# Side-chain edits at the interface of a minibinder and Smad7

The target is the MH2 domain of rat Mothers against decapentaplegic homolog 7 (Smad7).

Target sequence: WCVVAYWEEKTRVGRLYCVQEPSLDIFYDLPQGNGFCLGQLNSDNKSQLVQKVRSKIGCGIQLTREVDGVWVYNRSSYPIFIKSATLDNPDSRTLLVHKVFPGFSIKAFDYEKAYSLQRPNDHEFMQQPWTGFTVQISFVKGWGQCYTRQFISSCPCWLEVIFNSR

Starting minibinder sequence: MKFSKAQKKALKKIAKESMMIAVDNGVTVDKFDAKVEKLIAEAAKEELGMKLSELGAAKAYNLVVGGGDDEDDEDLEPLDAEVFAKLRANQ

Co-folded model of the target and the binder:
């Protein structure tokens, strides 16, 4: 139902993770963790900043597919930052980056809202998953108007969650 | 706005205390950032004689919470689990 890509700044690291189960753990170091282990990936990026942020991913996050959308749970001890088309007012011209504290969850992708954004005047097609939408998630570092970093590609460790049809 | 090393140390202590005060007062997550920044500005004036602008209070807050400048985040400690457990309980 989605594909997860892991990035360090402008470099994609590791394989694309195809998610088929109802939930996925994405982590650096999680005892008994089952999912996408970022800590086992070979990083060519020798930046001290990237390596420090990598270690702070820790227990990471959990993606869960629910009937109404995709939820992100912050299991780590640091903030995570999320941008998604369905987190803001549909009339907004600018998507905001949302901070999620440890132990909090956010509905990172709302199926009904996403479908309306693609076909705002066609309620008859609300039955299908959406294709081409992505959710951006950065560990520890925010980006955008309120931060030094303007683009997620400047963030040390970030994820791209790409939704598939069905 | 740049803070000296001594100012950063003092503001980090103030920020940690302000976060605990905010959750002990029953703040919810949607008001947490604003409440803590206000408490930081008040404590910085009273304890350090520092008048922080809104941007300065936010920068001081980010010394502890993260997400800000890279130099400030290099020594970033794990967020206090007790604070965020209390914050969750306030919902």

All structures and binding effects described here are predicted by computation rather than measured in the laboratory.

## Helix 4 and the approach from helix 3

The first variant makes E77D and L79F in binder helix 4, and its predicted binding is stronger than that of the starting design. Leu79 lies against target Tyr78, Pro79 and Pro102, and Glu77 grazes Tyr78, yet neither replacement keeps a steady contact. The gain may arise in helix 3, where binder Leu55 now meets target Gln145, and Ala58 and Lys59 meet Cys146. Both edits are carried forward.

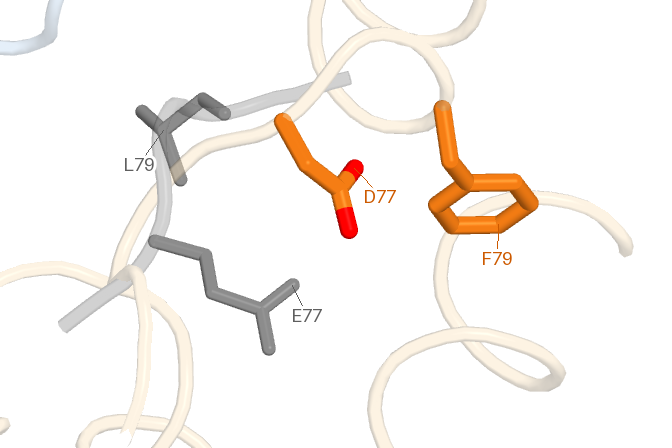
L79F and E77D, with the old binder overlaid on the new pose, old side chains in gray and new ones in orange; target residues, otherwise blue, are too distant to appear. The close-ups each come from a single predicted structure, whose polar contacts are dashed; only those that persist from model to model count as bonds in the text.

Combining G66Y in helix 3 with E74N in the following loop gives a large predicted loss against the best design so far. Binder Gly66 forms a backbone hydrogen bond with target Gly142, which tyrosine trades for contact with Pro79 and Val140. Position 74 stays marginal. A bulky ring plausibly holds the backbones apart, although the edits are not separated.

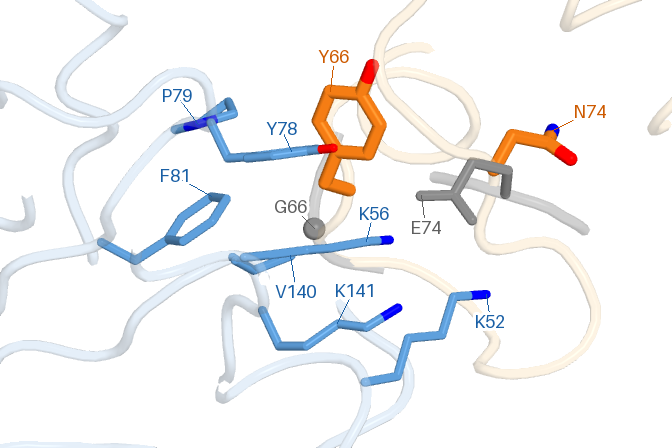
G66Y and E74N among target residues including Lys56, Tyr78, Pro79 and Val140.

With N62D in helix 3, E74D in the loop and L76D in helix 4, the design ranks worse. Binder Asn62 hydrogen-bonds to target Lys99 and the backbone of Cys146, whereas aspartate, which lacks the amide donor, retains only the contact with Tyr147. Asp76 gives up leucine's hold on target Tyr78 and Pro79, while position 74 has little to lose. Either the lost hydrogen bonds or the lost nonpolar contact could be responsible.

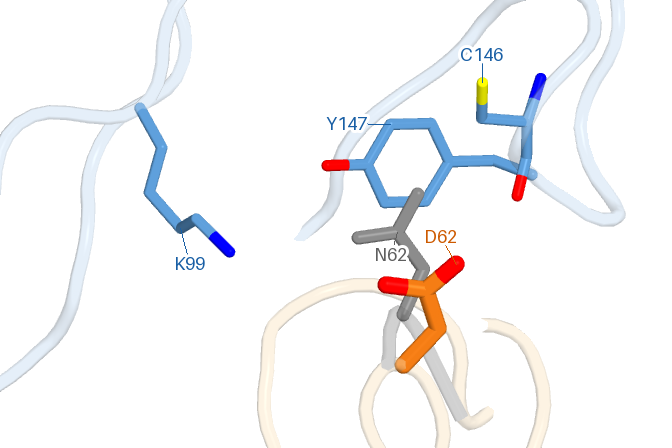
N62D beside target Lys99, Cys146 and Tyr147.

The loop edit E71D, together with L76D and F84Y in helix 4, leaves predicted binding essentially unchanged. Binder Asp71 gains a salt bridge to target Lys141, while Asp76 again only skims Tyr78. Binder Tyr84 covers the same target residues as phenylalanine: Pro79, Phe101 and Pro102. Opposing effects may cancel, and none of the edits is kept.

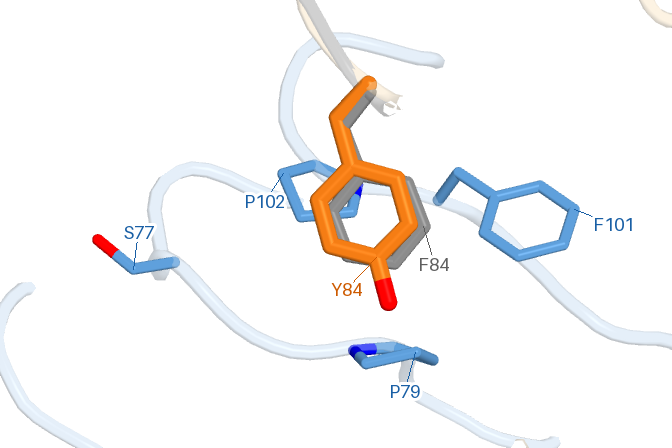
F84Y with target Ser77, Pro79, Phe101 and Pro102.

On its own, L87I in helix 4 is predicted to destabilize the complex. Both isomers touch target Phe101 and Phe104, so their partners do not explain the difference, although binder Leu76 loses its contact with target Tyr78. Isoleucine branches closer to the backbone and may suit the helix or this aromatic surface less well.

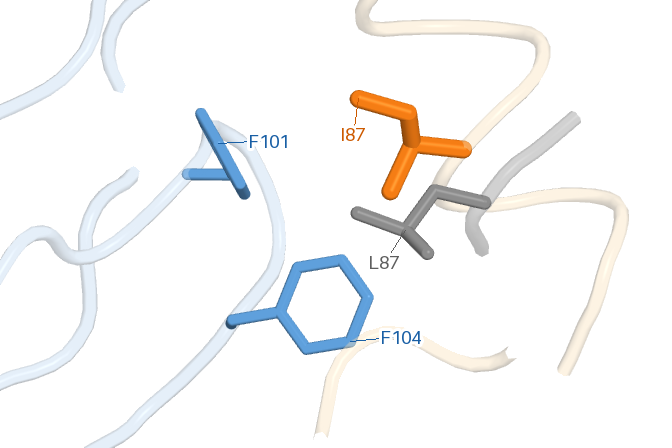
L87I next to target Phe101 and Phe104.

## Helix 3 and the target loop around Cys146

Predicted binding is much weaker when K59A and G66I in helix 3 accompany E71W in the loop. The shorter Ala59 scarcely reaches target Cys146, and Ile66 exchanges the backbone bond to target Gly142 for contact with Tyr78 and Pro79. Binder Trp71 also settles against Tyr78, and the pose shifts. Both substitutions tried at Gly66 remove the same bond, suggesting a need for glycine, though neither is tested alone.

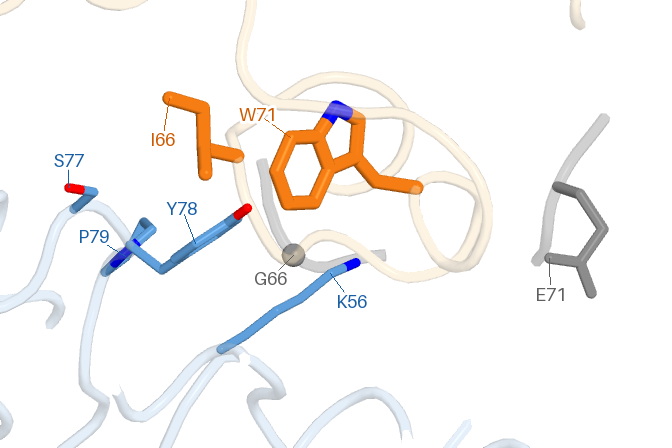
G66I and E71W near target Lys56, Ser77, Tyr78 and Pro79, with the old binder overlaid on the new pose.

The next variant joins L55Q and K59M in helix 3 to the reversion D77E in helix 4, and it ranks worse. Binder Gln55 and Met59 both maintain contact with target Cys146, but position 55 lets go of Gln145. Glu77 only brushes target Lys56 and Tyr78. Further along helix 3, Tyr61 and Asn62 lose their interactions with target Lys99, which may contribute to the loss.

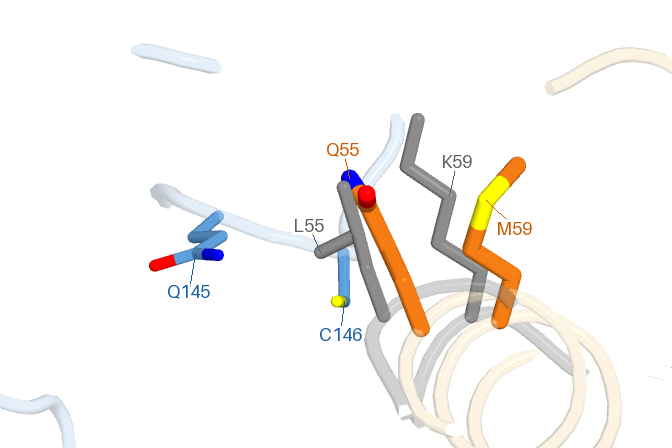
L55Q and K59M beside target Gln145 and Cys146.

Making only L55Q and D77E produces a large predicted loss. The binder shifts, Gln55 retains just a glancing contact with target Gln145, and binder Ala58 and Lys59 leave Cys146. Since the preceding variant differs only by Met59, methionine appears to soften the damage in this background, perhaps by preserving contact with the cysteine.

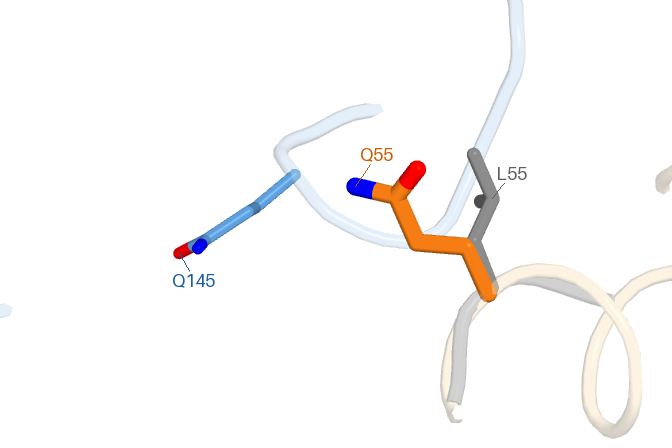
L55Q and target Gln145, with the old binder overlaid on the new pose.

The pair L55Q and K59M ranks about level with the best design so far. Binder Gln55 rests against target Gln145 and hydrogen-bonds to its backbone, while Met59 stays on Cys146. The pair is not retained, but comparison with the triple edit identifies D77E as harmful in this background. Position 77 makes little contact in either form, leaving the preference for aspartate unexplained.

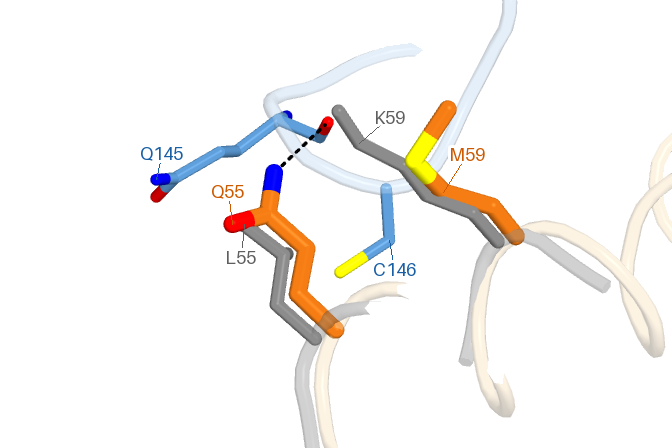
L55Q and K59M with target Gln145 and Cys146.

## The surface around target Pro79 and Phe101

Together, Y61Q in helix 3, D69T in the loop and R88I in helix 4 are predicted to destabilize the complex severely. The binder cannot be placed reliably, so only the old contacts are informative. Binder Tyr61 leans on target Lys99, Asp69 grazes Thr148, and Arg88 hydrogen-bonds to the backbone of Pro102 while lying across Gly103 and Phe104. Removing the tyrosine or arginine is a plausible cause, but no single edit can be blamed.

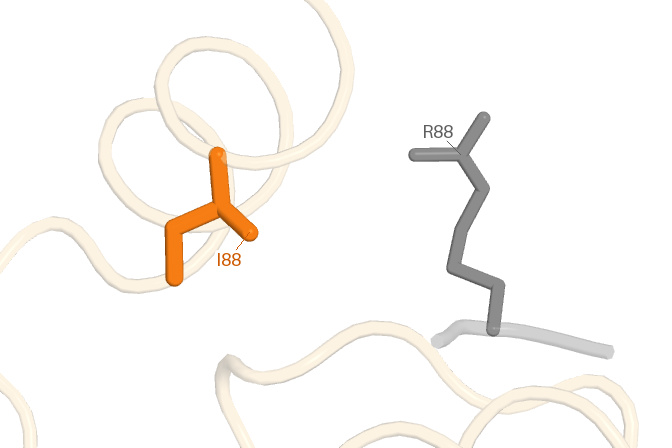
R88I, with the old binder overlaid on the new pose and no target residue near enough to draw.

The single edit L76M in helix 4 makes no appreciable difference to predicted binding. Leucine contacts target Tyr78 and Pro79, whereas methionine contacts Ser77 and Tyr78 and bonds to the latter through its own backbone. A flexible nonpolar side chain seems an adequate substitute, but Leu76 stays.

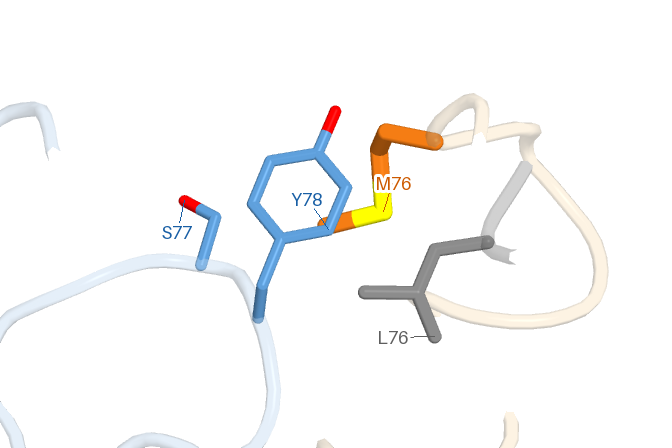
L76M beside target Ser77 and Tyr78, with the old binder overlaid on the new pose.

Tested alone, F84Y in helix 4 gives a predicted gain and is carried forward. The ring still sits against target Pro79, Phe101 and Pro102, with no hydrogen bond evident for the added hydroxyl, so the local contacts offer no clear reason. Elsewhere, binder Val65 gains contact with target Phe101. The result suggests that E71D and L76D, taken together, offset this benefit in the earlier combination.

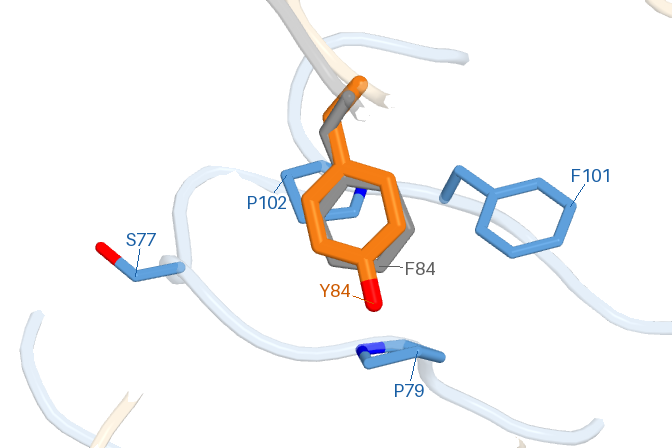
F84Y against target Pro79, Phe101 and Pro102, with Ser77 also drawn.

Applied to this new best design so far, L55Q in helix 3, with D80F and the reversion Y84F in helix 4, makes predicted binding stronger. Binder Asp80 has no steady partner, whereas Phe80 lies against target Tyr78 and Pro79, whose rings suit an aromatic neighbor. Gln55 keeps target Gln145 but loses Cys146, and position 84 retains its partners. Binder Asp77 also gains a hydrogen bond to target Tyr78, and Asp70 a salt bridge to Lys141. Phe80 is a likely contributor, although no variant isolates it, and all three edits are kept.

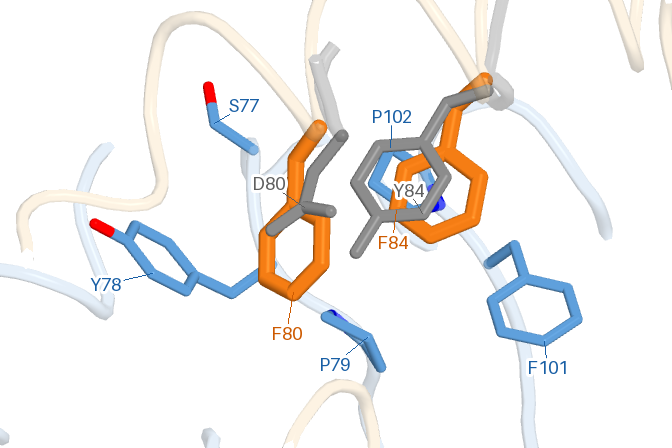
Y84F and D80F with target Ser77, Tyr78, Pro79, Phe101 and Pro102.

## The acidic loop and its flanking helices

A variant bearing N62W in helix 3, D70A in the loop and D77L in helix 4 ranks worse. Binder Trp62 touches target Tyr147 and Thr148 but lacks asparagine's hydrogen bonds to Lys99 and Cys146. Ala70 abandons target Leu49 and the salt bridges to Lys141 and Arg149, and Leu77 stays against Tyr78 without the hydrogen bond. Each edit removes polar interactions, and the added nonpolar surface apparently fails to compensate.

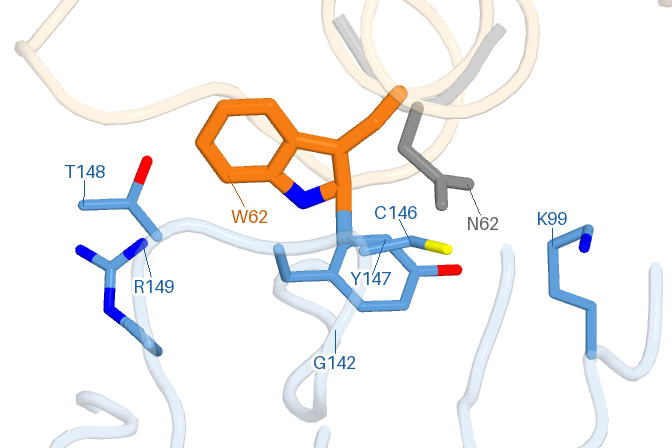
N62W among target residues including Lys99, Cys146, Tyr147 and Thr148.

With G68D in the loop and L87M in helix 4, predicted binding stays about the same. Binder Asp68 turns glycine's fleeting contacts into steadier ones with target Tyr147 and Thr148, including a hydrogen bond to the Thr148 backbone. Met87 preserves leucine's contacts with target Phe101 and Phe104. The edits may be individually neutral or may cancel, and neither is adopted.

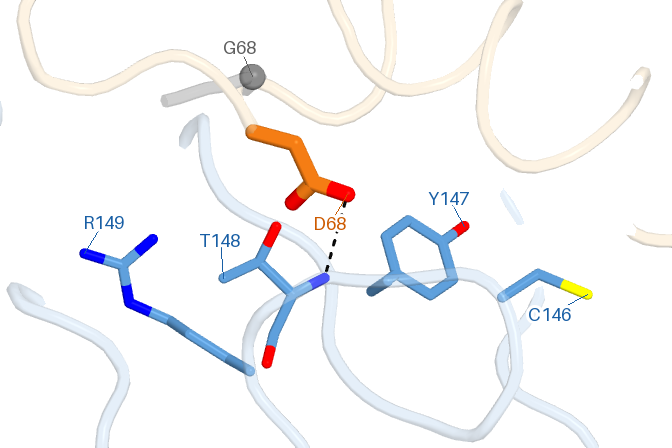
G68D beside target Cys146, Tyr147, Thr148 and Arg149.

## The interface as a whole

The best design overall carries L55Q, E77D, L79F and D80F. It ranks far better than the starting design, and its interface is predicted with confidence.

Final sequence: MKFSKAQKKALKKIAKESMMIAVDNGVTVDKFDAKVEKLIAEAAKEELGMKLSEQGAAKAYNLVVGGGDDEDDEDLDPFFAEVFAKLRANQ

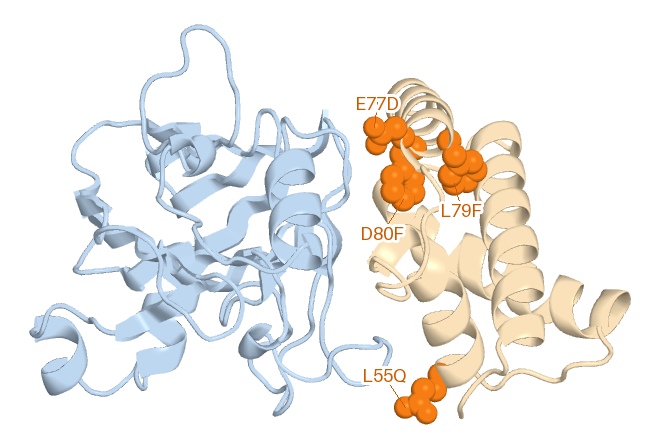
The whole final complex, with the target in pale blue, the binder in pale orange and side chains that differ from the start as orange spheres.

The predictions favor a binder that covers target Tyr78, Pro79, Phe101 and Phe104 with aromatic and aliphatic side chains. Helix 4 supplies Phe80, an aromatic ring at 84 and Leu87, supported by Val29 and Phe32 from helix 2. Tyrosine at 84 ranks better than phenylalanine as a single edit, but is untested alongside Phe80.

Around this patch, the predictions favor well-matched polar groups: binder Asn62 bonding to target Lys99 and Cys146, Asp70 pairing with Lys141 and Arg149, Asp77 bonding to Tyr78, and Arg88 reaching the backbone of Pro102. They also favor keeping helix 3 against target Gln145 and Cys146, with glycine at binder position 66 to meet the backbone of Gly142.

The clearest choices to avoid are isoleucine at binder position 87 and glutamate at 77. Bulky residues at 66, aspartate at 76, and replacement of binder Tyr61, Asn62, Asp70 or Arg88 also appear unfavorable for predicted binding, although that evidence comes only from combined edits.